Interviewer: What is the target, and where does the binder sit?

Designer: It is a bacterial protein with a barstar (barnase inhibitor) domain. The site spans helices and loops, mixing acidic side chains with aromatic and aliphatic patches.

Interviewer: The target sequence is: MKKEILIDGSKILDKTSLYTELNNKLMPNEDWKLGESLDAFNDLLYGGFGEINGNEPVRLIWKDFLRMKELFGHDFTLNFYHEKLKYPNSYNNNLIENSIKELNAGTGKTYFEIILEIIADHPNIELVAE

The starting 75-residue minibinder is: SFLDALRYFAEQDPGFREVFEKVIAQFADRVSEEELEERLARRFLARFGDDLDNPLVQRFIALLRERFGPEFFIL

Predicted starting complex, target first:
């Protein structure tokens, strides 16, 4: 039987509450917390810590998932990139500015779509969107 | 080595040290040194990568850019 992990989308209202829910459901027995970044989400699904043990098959049941599309959509994603521009010692501003350009042109990915892409990059993880 | 550079951060901060020790204990005898380095770097980013005002984190990100080139992308 596949391991099942529940992400309660009804508790997610913004970026901070997204990572709070991920920490609560996937890091309950760790003595540290994920940072609020997509790199952290990617490593969480890569496994080897938290509730995902290596490459084990996992059903990730995400309740109220459709609301994530609207919450982390176009306007959220523009703001997300604009905040990164404030930290040129940490981010490559040329790459961020290109991401903003692509988003405004309709060819870029929203934060929601990047989450989907990250999940899809981990074949052991089955997203069950509810 | 890149592993020695990662160990340096573990020597500077108790949080980095805790991550380092856990990843070493879990993987050091089970994966290549290159994979161990990758897992350490990923885990440091996962825990500390959003602490962008922290000078130690800034130095860690600079190490990653130096290792992987100027097009290295942090999400």
């Amino acid at each position: 039987m596949k391991k099942e992990i529940l992400i309660d989308g009804s508790k997610i209202l913004d970026k901070t509450s997204l990572y709070t829910e991920l920490n609560n459901k996937l890091m309950p027995n760790e003595d540290w917390k994920l940072g609020e970044s997509l790199d952290a989400f990617n490593d969480l699904l890569y496994g080897g810590f938290g509730e995902i043990n290596g490459n084990e098959p996992v059903r990730l049941i995400w309740k109220d998932f459709l609301r994530m599309k609207e919450l982390f959509g176009h306007d959220f994603t523009l703001n997300f990139y604009h905040e990164k521009l404030k930290y040129p010692n940490s981010y490559n501003n040329n790459l961020i500015e290109n991401s903003i350009k692509e988003l405004n042109a309709g060819t870029g990915k929203t934060y929601f779509e990047i989450i989907l892409e990250i999940i899809a990059d981990h074949p052991n993880i089955e997203l069950v969107a509810e | 080595s890149f592993l020695d550079a990662l160990r340096y951060f573990a020597e500077q901060d108790p949080g980095f040290r805790e991550v380092f020790e856990k990843v070493i204990a879990q993987f050091a005898d089970r994966v290549s040194e290159e994979e161990l380095e990758e897992r350490l770097a990923r885990r440091f980013l996962a825990r500390f990568g959003d602490d962008l005002d922290n000078p130690l984190v800034q130095r860690f990100i600079a190490l990653l850019r130096e290792r992987f080139g100027p097009e290295f992308f942090i999400l």

Designer: All structures and binding outcomes here come from computation, not measurement.

Interviewer: What happens with the binder mutations F73Q and L75R?

Designer: Predicted binding is improved, making this mutant the incumbent, the design to beat. In the binder's tail, Leu75 only grazes the target, whereas Arg75 packs against target Leu38 and Ile118 and forms a salt bridge and backbone hydrogen bond with Asp39. Unlike Phe73, Gln73 also finds steady partners, target Asn92, Leu95 and Ile96. Either mutation could be responsible.

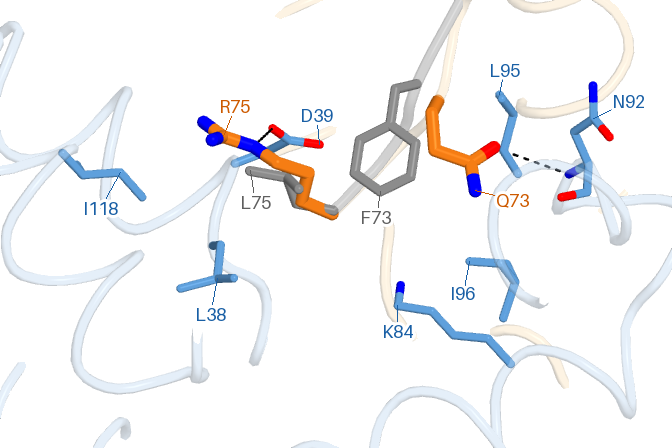
L75R and F73Q, old side chains gray and new orange, with target residues including Leu38, Asp39 and Asn92 in blue. Dashes in these pictures mark polar contacts in a single prediction; the text counts only contacts that most of the models share.

Interviewer: And R65L with E71D?

Designer: This mutant scores above the incumbent and replaces it. In helix 4, Leu65 keeps arginine's packing against target Ser90 but gives up hydrogen bonds to the Pro88 and Asn89 backbone. Binder residue 71 brushes target Leu95 either way. Elsewhere, hydrogen bonds form to target Gly48 and Lys84, one to Asn92 goes, and a repulsion with Glu36 eases, so the benefit may be indirect.

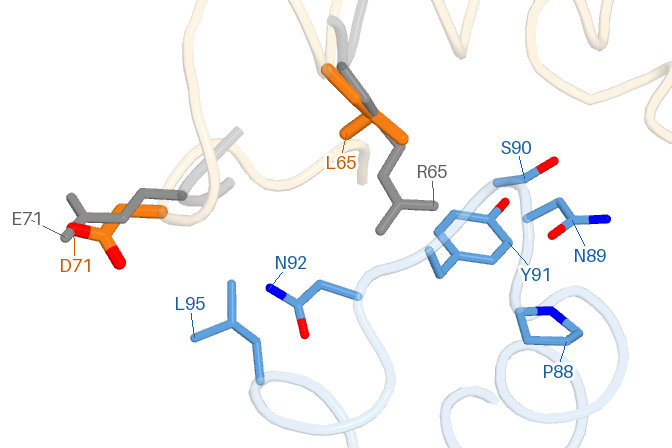
R65L and E71D near target Pro88, Asn89, Ser90 and Leu95.

Interviewer: What about I74L and R75D?

Designer: Predicted binding is far weaker, with no reliable placement of the binder. Aspartate would put a negative charge where Arg75 pairs with target Asp39, a plausible repulsion. Replacing Ile74, which rests on target Tyr91, may also matter.

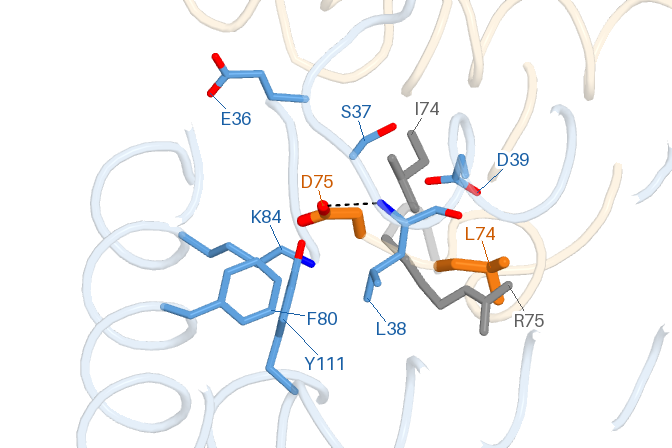
R75D and I74L with target Leu38, Asp39 and Lys84.

Interviewer: Q26K with R75I?

Designer: The pair is computed to be strongly unfavorable, and the pose is uncertain. Isoleucine is hydrophobic and cannot reproduce Arg75's salt bridge. Lysine may also disturb the hydrogen bond from Gln26, in binder helix 2, to the backbone of target Gly48.

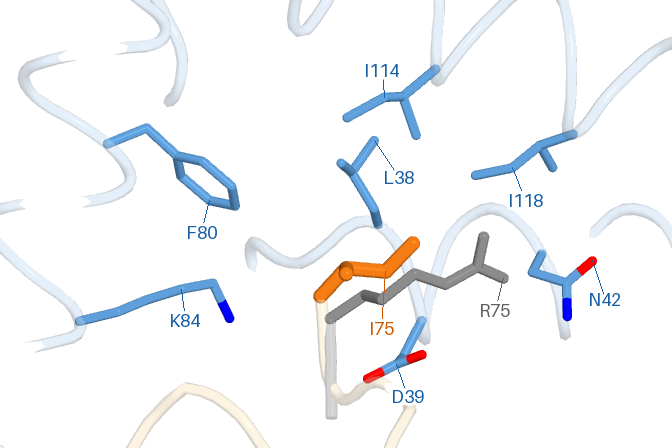
R75I with target Leu38, Asp39 and Ile118.

Interviewer: How do E18A and F72P fare?

Designer: They score far below the incumbent, without a dependable pose. The old contacts don't explain this: binder Glu18 sits near a like charge, target Asp31, and Phe72 hardly reaches target Leu95. Proline might distort the tail.

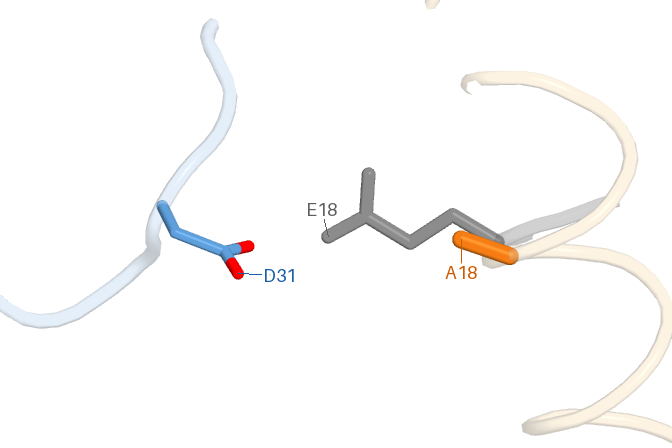
E18A beside target Asp31.

Interviewer: L45K and P70Y?

Designer: Predicted binding is greatly reduced. In helix 3, Lys45 lies against target Asp39 as leucine does, gaining no salt bridge. Tyr70 trades proline's backbone hydrogen bond with target Asn92 for packing. Contacts with target Asp31, Tyr46 and Gly48 disappear as others form, suggesting a shifted interface.

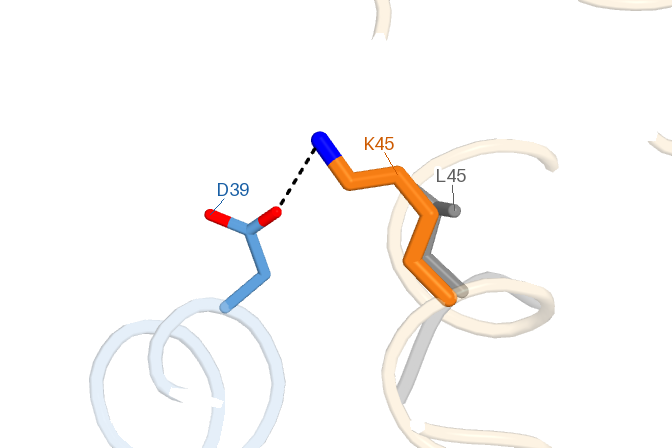
L45K beside target Asp39.

Interviewer: What do I61H and I74Y do?

Designer: Predicted binding is weaker. His61, in helix 4, keeps isoleucine's packing against target Ser90, and both new residues hydrogen-bond to that serine. But the bonds to target Lys84 and Gly48 go, as does packing on Tyr46, perhaps outweighing the gains.

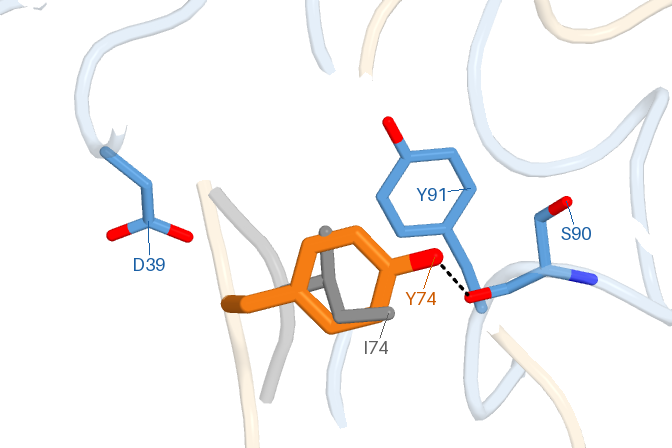
I74Y with target Asp39, Ser90 and Tyr91.

Interviewer: D50N together with P70Q?

Designer: The mutant scores far below the incumbent and cannot be placed with confidence. Both mutations alter binder loops. Asp50 lies against target Gly35 and Glu36, hydrogen-bonding to the latter's backbone, which a neutral amide may do less well. Losing Pro70 could loosen the tail.

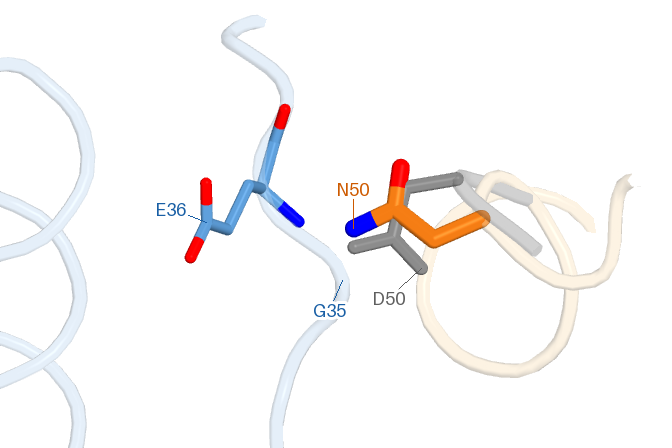
D50N beside target Gly35 and Glu36.

Interviewer: And R43M with D50F?

Designer: Predicted binding is much weaker. In helix 3, Met43 preserves arginine's packing against target Trp32 and Phe49 but loses the salt bridge to target Asp43. Phe50 likewise keeps its packing but loses its hydrogen bond. Packing alone seems insufficient at one or both positions.

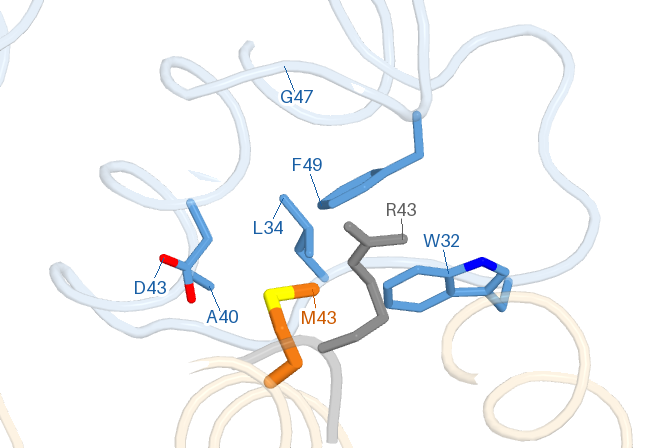
R43M with target Trp32, Asp43 and Phe49.

Interviewer: D50Y and L52R?

Designer: These are computed to be highly unfavorable, and no trustworthy pose emerges. Tyrosine may be too bulky for Asp50's place, while arginine brings charge to where Leu52 nestles against target Tyr87 and Tyr91.

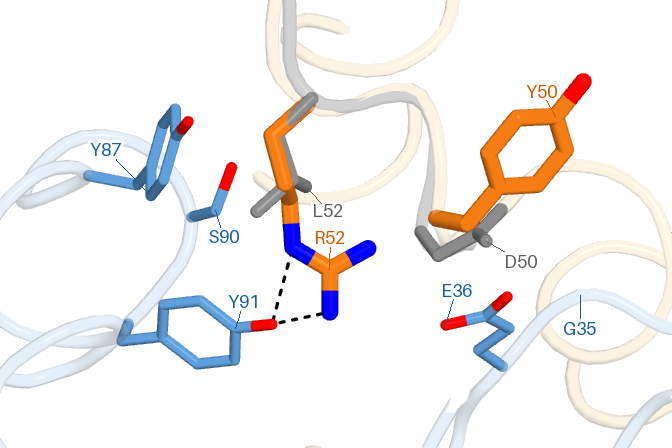
L52R and D50Y with target Gly35, Glu36, Tyr87 and Tyr91.

Interviewer: What comes of R43K with R75Y?

Designer: Predicted binding is sharply reduced. Lys43 retains the salt bridge to target Asp43 but loses Trp32 and Phe49. Tyr75 retains packing against target Leu38 and Ile118 but loses the salt bridge to Asp39. Each arginine apparently does two jobs, and each substitute covers one.

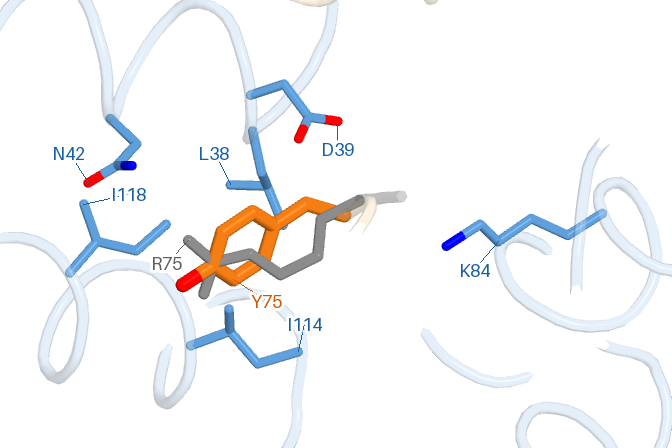
R75Y with target Leu38, Asp39, Ile114 and Ile118.

Interviewer: K22H and A46F?

Designer: That mutant scores far below the incumbent, its pose unresolved. Histidine, mostly neutral, is a poor substitute in Lys22's salt bridge with target Asp31. Ala46, in binder helix 3, fits against target Ala40 and Asp43 while bonding backbone to backbone with Gly35, probably leaving little room for a ring.

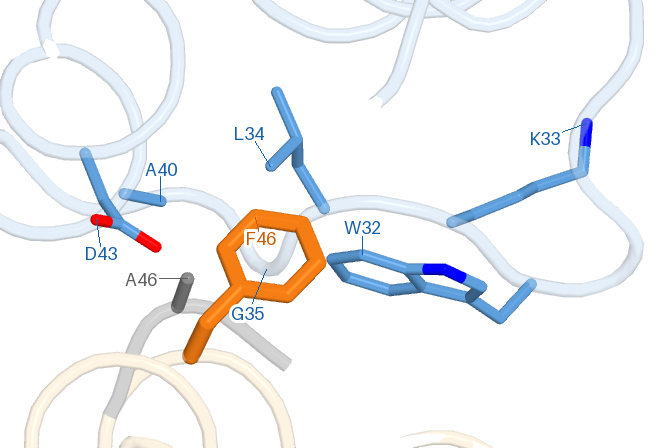
A46F laid onto the earlier design's pose, with target Gly35, Ala40 and Asp43.

Interviewer: How about L45Y and P70D?

Designer: Predicted binding is far weaker, and the new contacts are too uncertain to read. Tyrosine may crowd target Asp39, where Leu45 rests. Aspartate removes proline's rigidity, which may position the binder backbone to meet target Asn92.

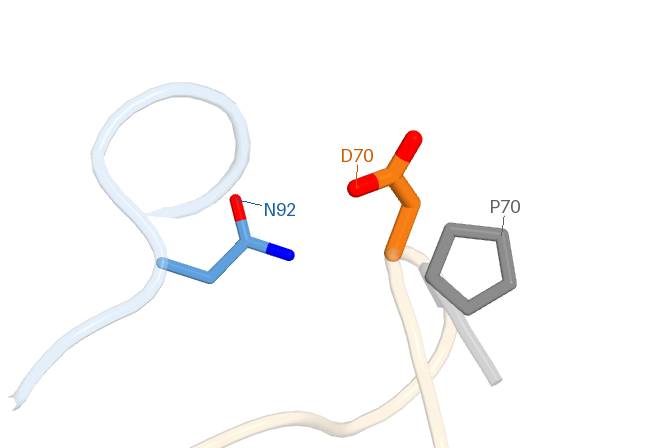
P70D beside target Asn92.

Interviewer: D53S with L65Y?

Designer: The pair scores below the incumbent. Tyr65 keeps leucine's packing and adds hydrogen bonds to the backbone of target Ser90 and Asn92. However, Ser53 loses aspartate's glancing contact with target Tyr87, and binder Asp50 stops packing against target Glu36. Extra hydrogen bonds need not improve the whole interface.

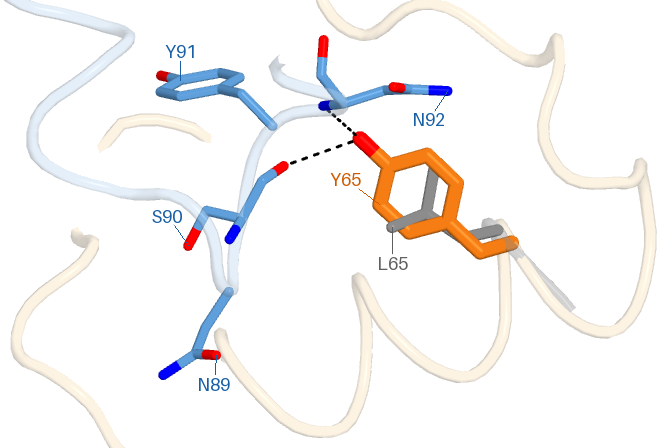
L65Y with target Ser90 and Asn92.

Interviewer: And combining D50N with R75Y?

Designer: Predicted binding is greatly reduced, with no credible pose. The binder loses the charges facing target Glu36's backbone and Asp39's side chain. Both mutations appear in other unfavorable pairs, but neither appears alone.

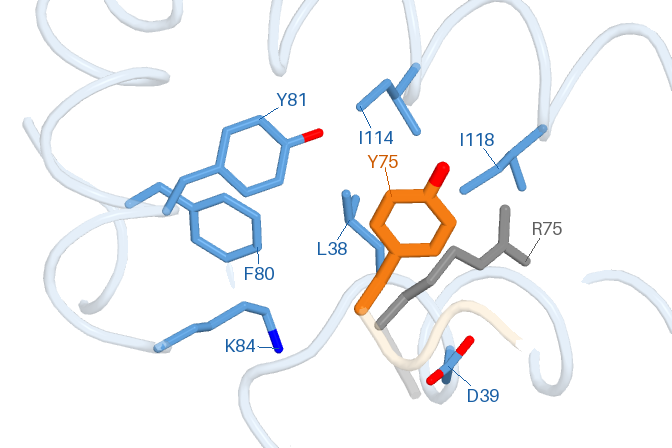
R75Y with target Leu38, Asp39 and Lys84.

Interviewer: A46P and I61K?

Designer: They are computed to be very unfavorable. Pro46 keeps the backbone bond to target Gly35 but exchanges Ala40 for Trp32 and Phe49. Lys61 still meets target Ser90 and adds a hydrogen bond to Tyr91. Despite other gains, contacts with target Asp31, Tyr46 and Gly48 vanish, so the binder may sit differently.

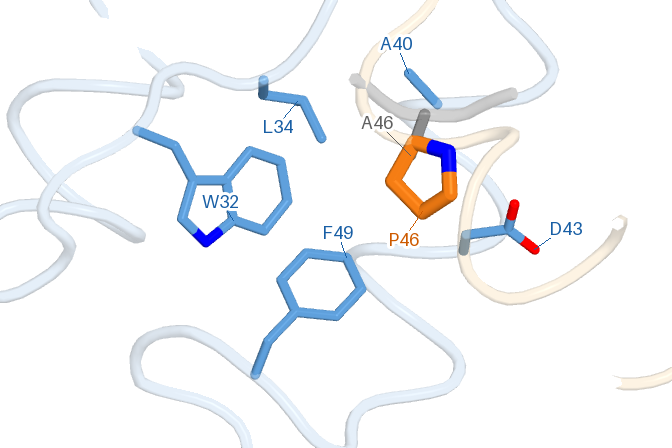
A46P with target Trp32, Ala40, Asp43 and Phe49.

Interviewer: What about F27Y and R67H?

Designer: Predicted binding is stronger, and this mutant becomes the incumbent. The mutated residues' contacts hardly explain it. In helix 2, Tyr27 just reaches target Gly48, where phenylalanine has no steady contact, and residue 67 has none before or after. Elsewhere, binder Asp53 gains packing and a hydrogen bond with target Tyr87, while binder Pro70 and Ile74 lose their backbone bonds to the target.

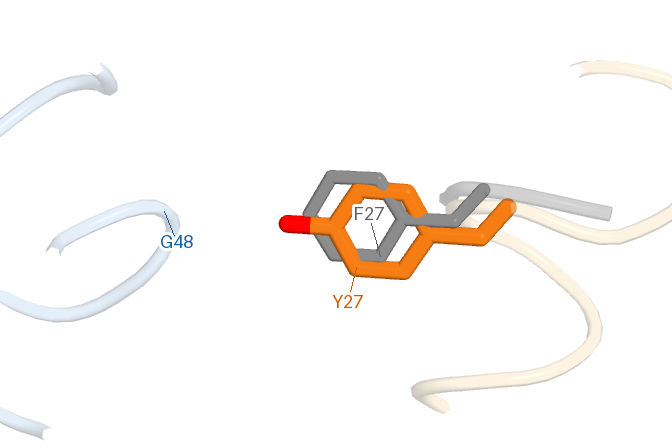
F27Y beside target Gly48.

Interviewer: Which design is best overall?

Designer: That one, carrying F27Y, R65L, R67H, E71D, F73Q and L75R. It scores far above the start, and its interface is predicted with confidence. Its sequence is: SFLDALRYFAEQDPGFREVFEKVIAQYADRVSEEELEERLARRFLARFGDDLDNPLVQRFIALLLEHFGPDFQIR

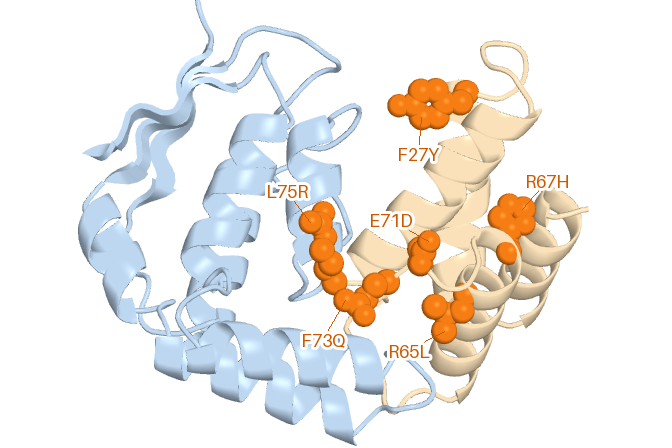
The final complex, target pale blue and binder pale orange, with side chains that differ from the start as orange spheres.

Interviewer: So what does this target want from a binder?

Designer: The predictions favor arginine at binder positions 43 and 75, where it pairs with a target aspartate while packing against neighboring hydrophobic residues. They favor small Ala46 and hydrogen-bonding Asp50 along the backbone of target Gly35 and Glu36, and Leu45 against target Asp39. Aliphatic side chains at 52, 61 and 74 cover the target loop bearing Tyr87, Ser90 and Tyr91, while binder Lys22, Gln26 and Asp53 add polar links.

Because the mutations come in pairs, each preference is an inference. With that limit, the predictions argue against replacing either arginine, Asp50 or Pro70, enlarging Ala46, or adding hydrogen bonds around target Ser90 at the expense of existing contacts.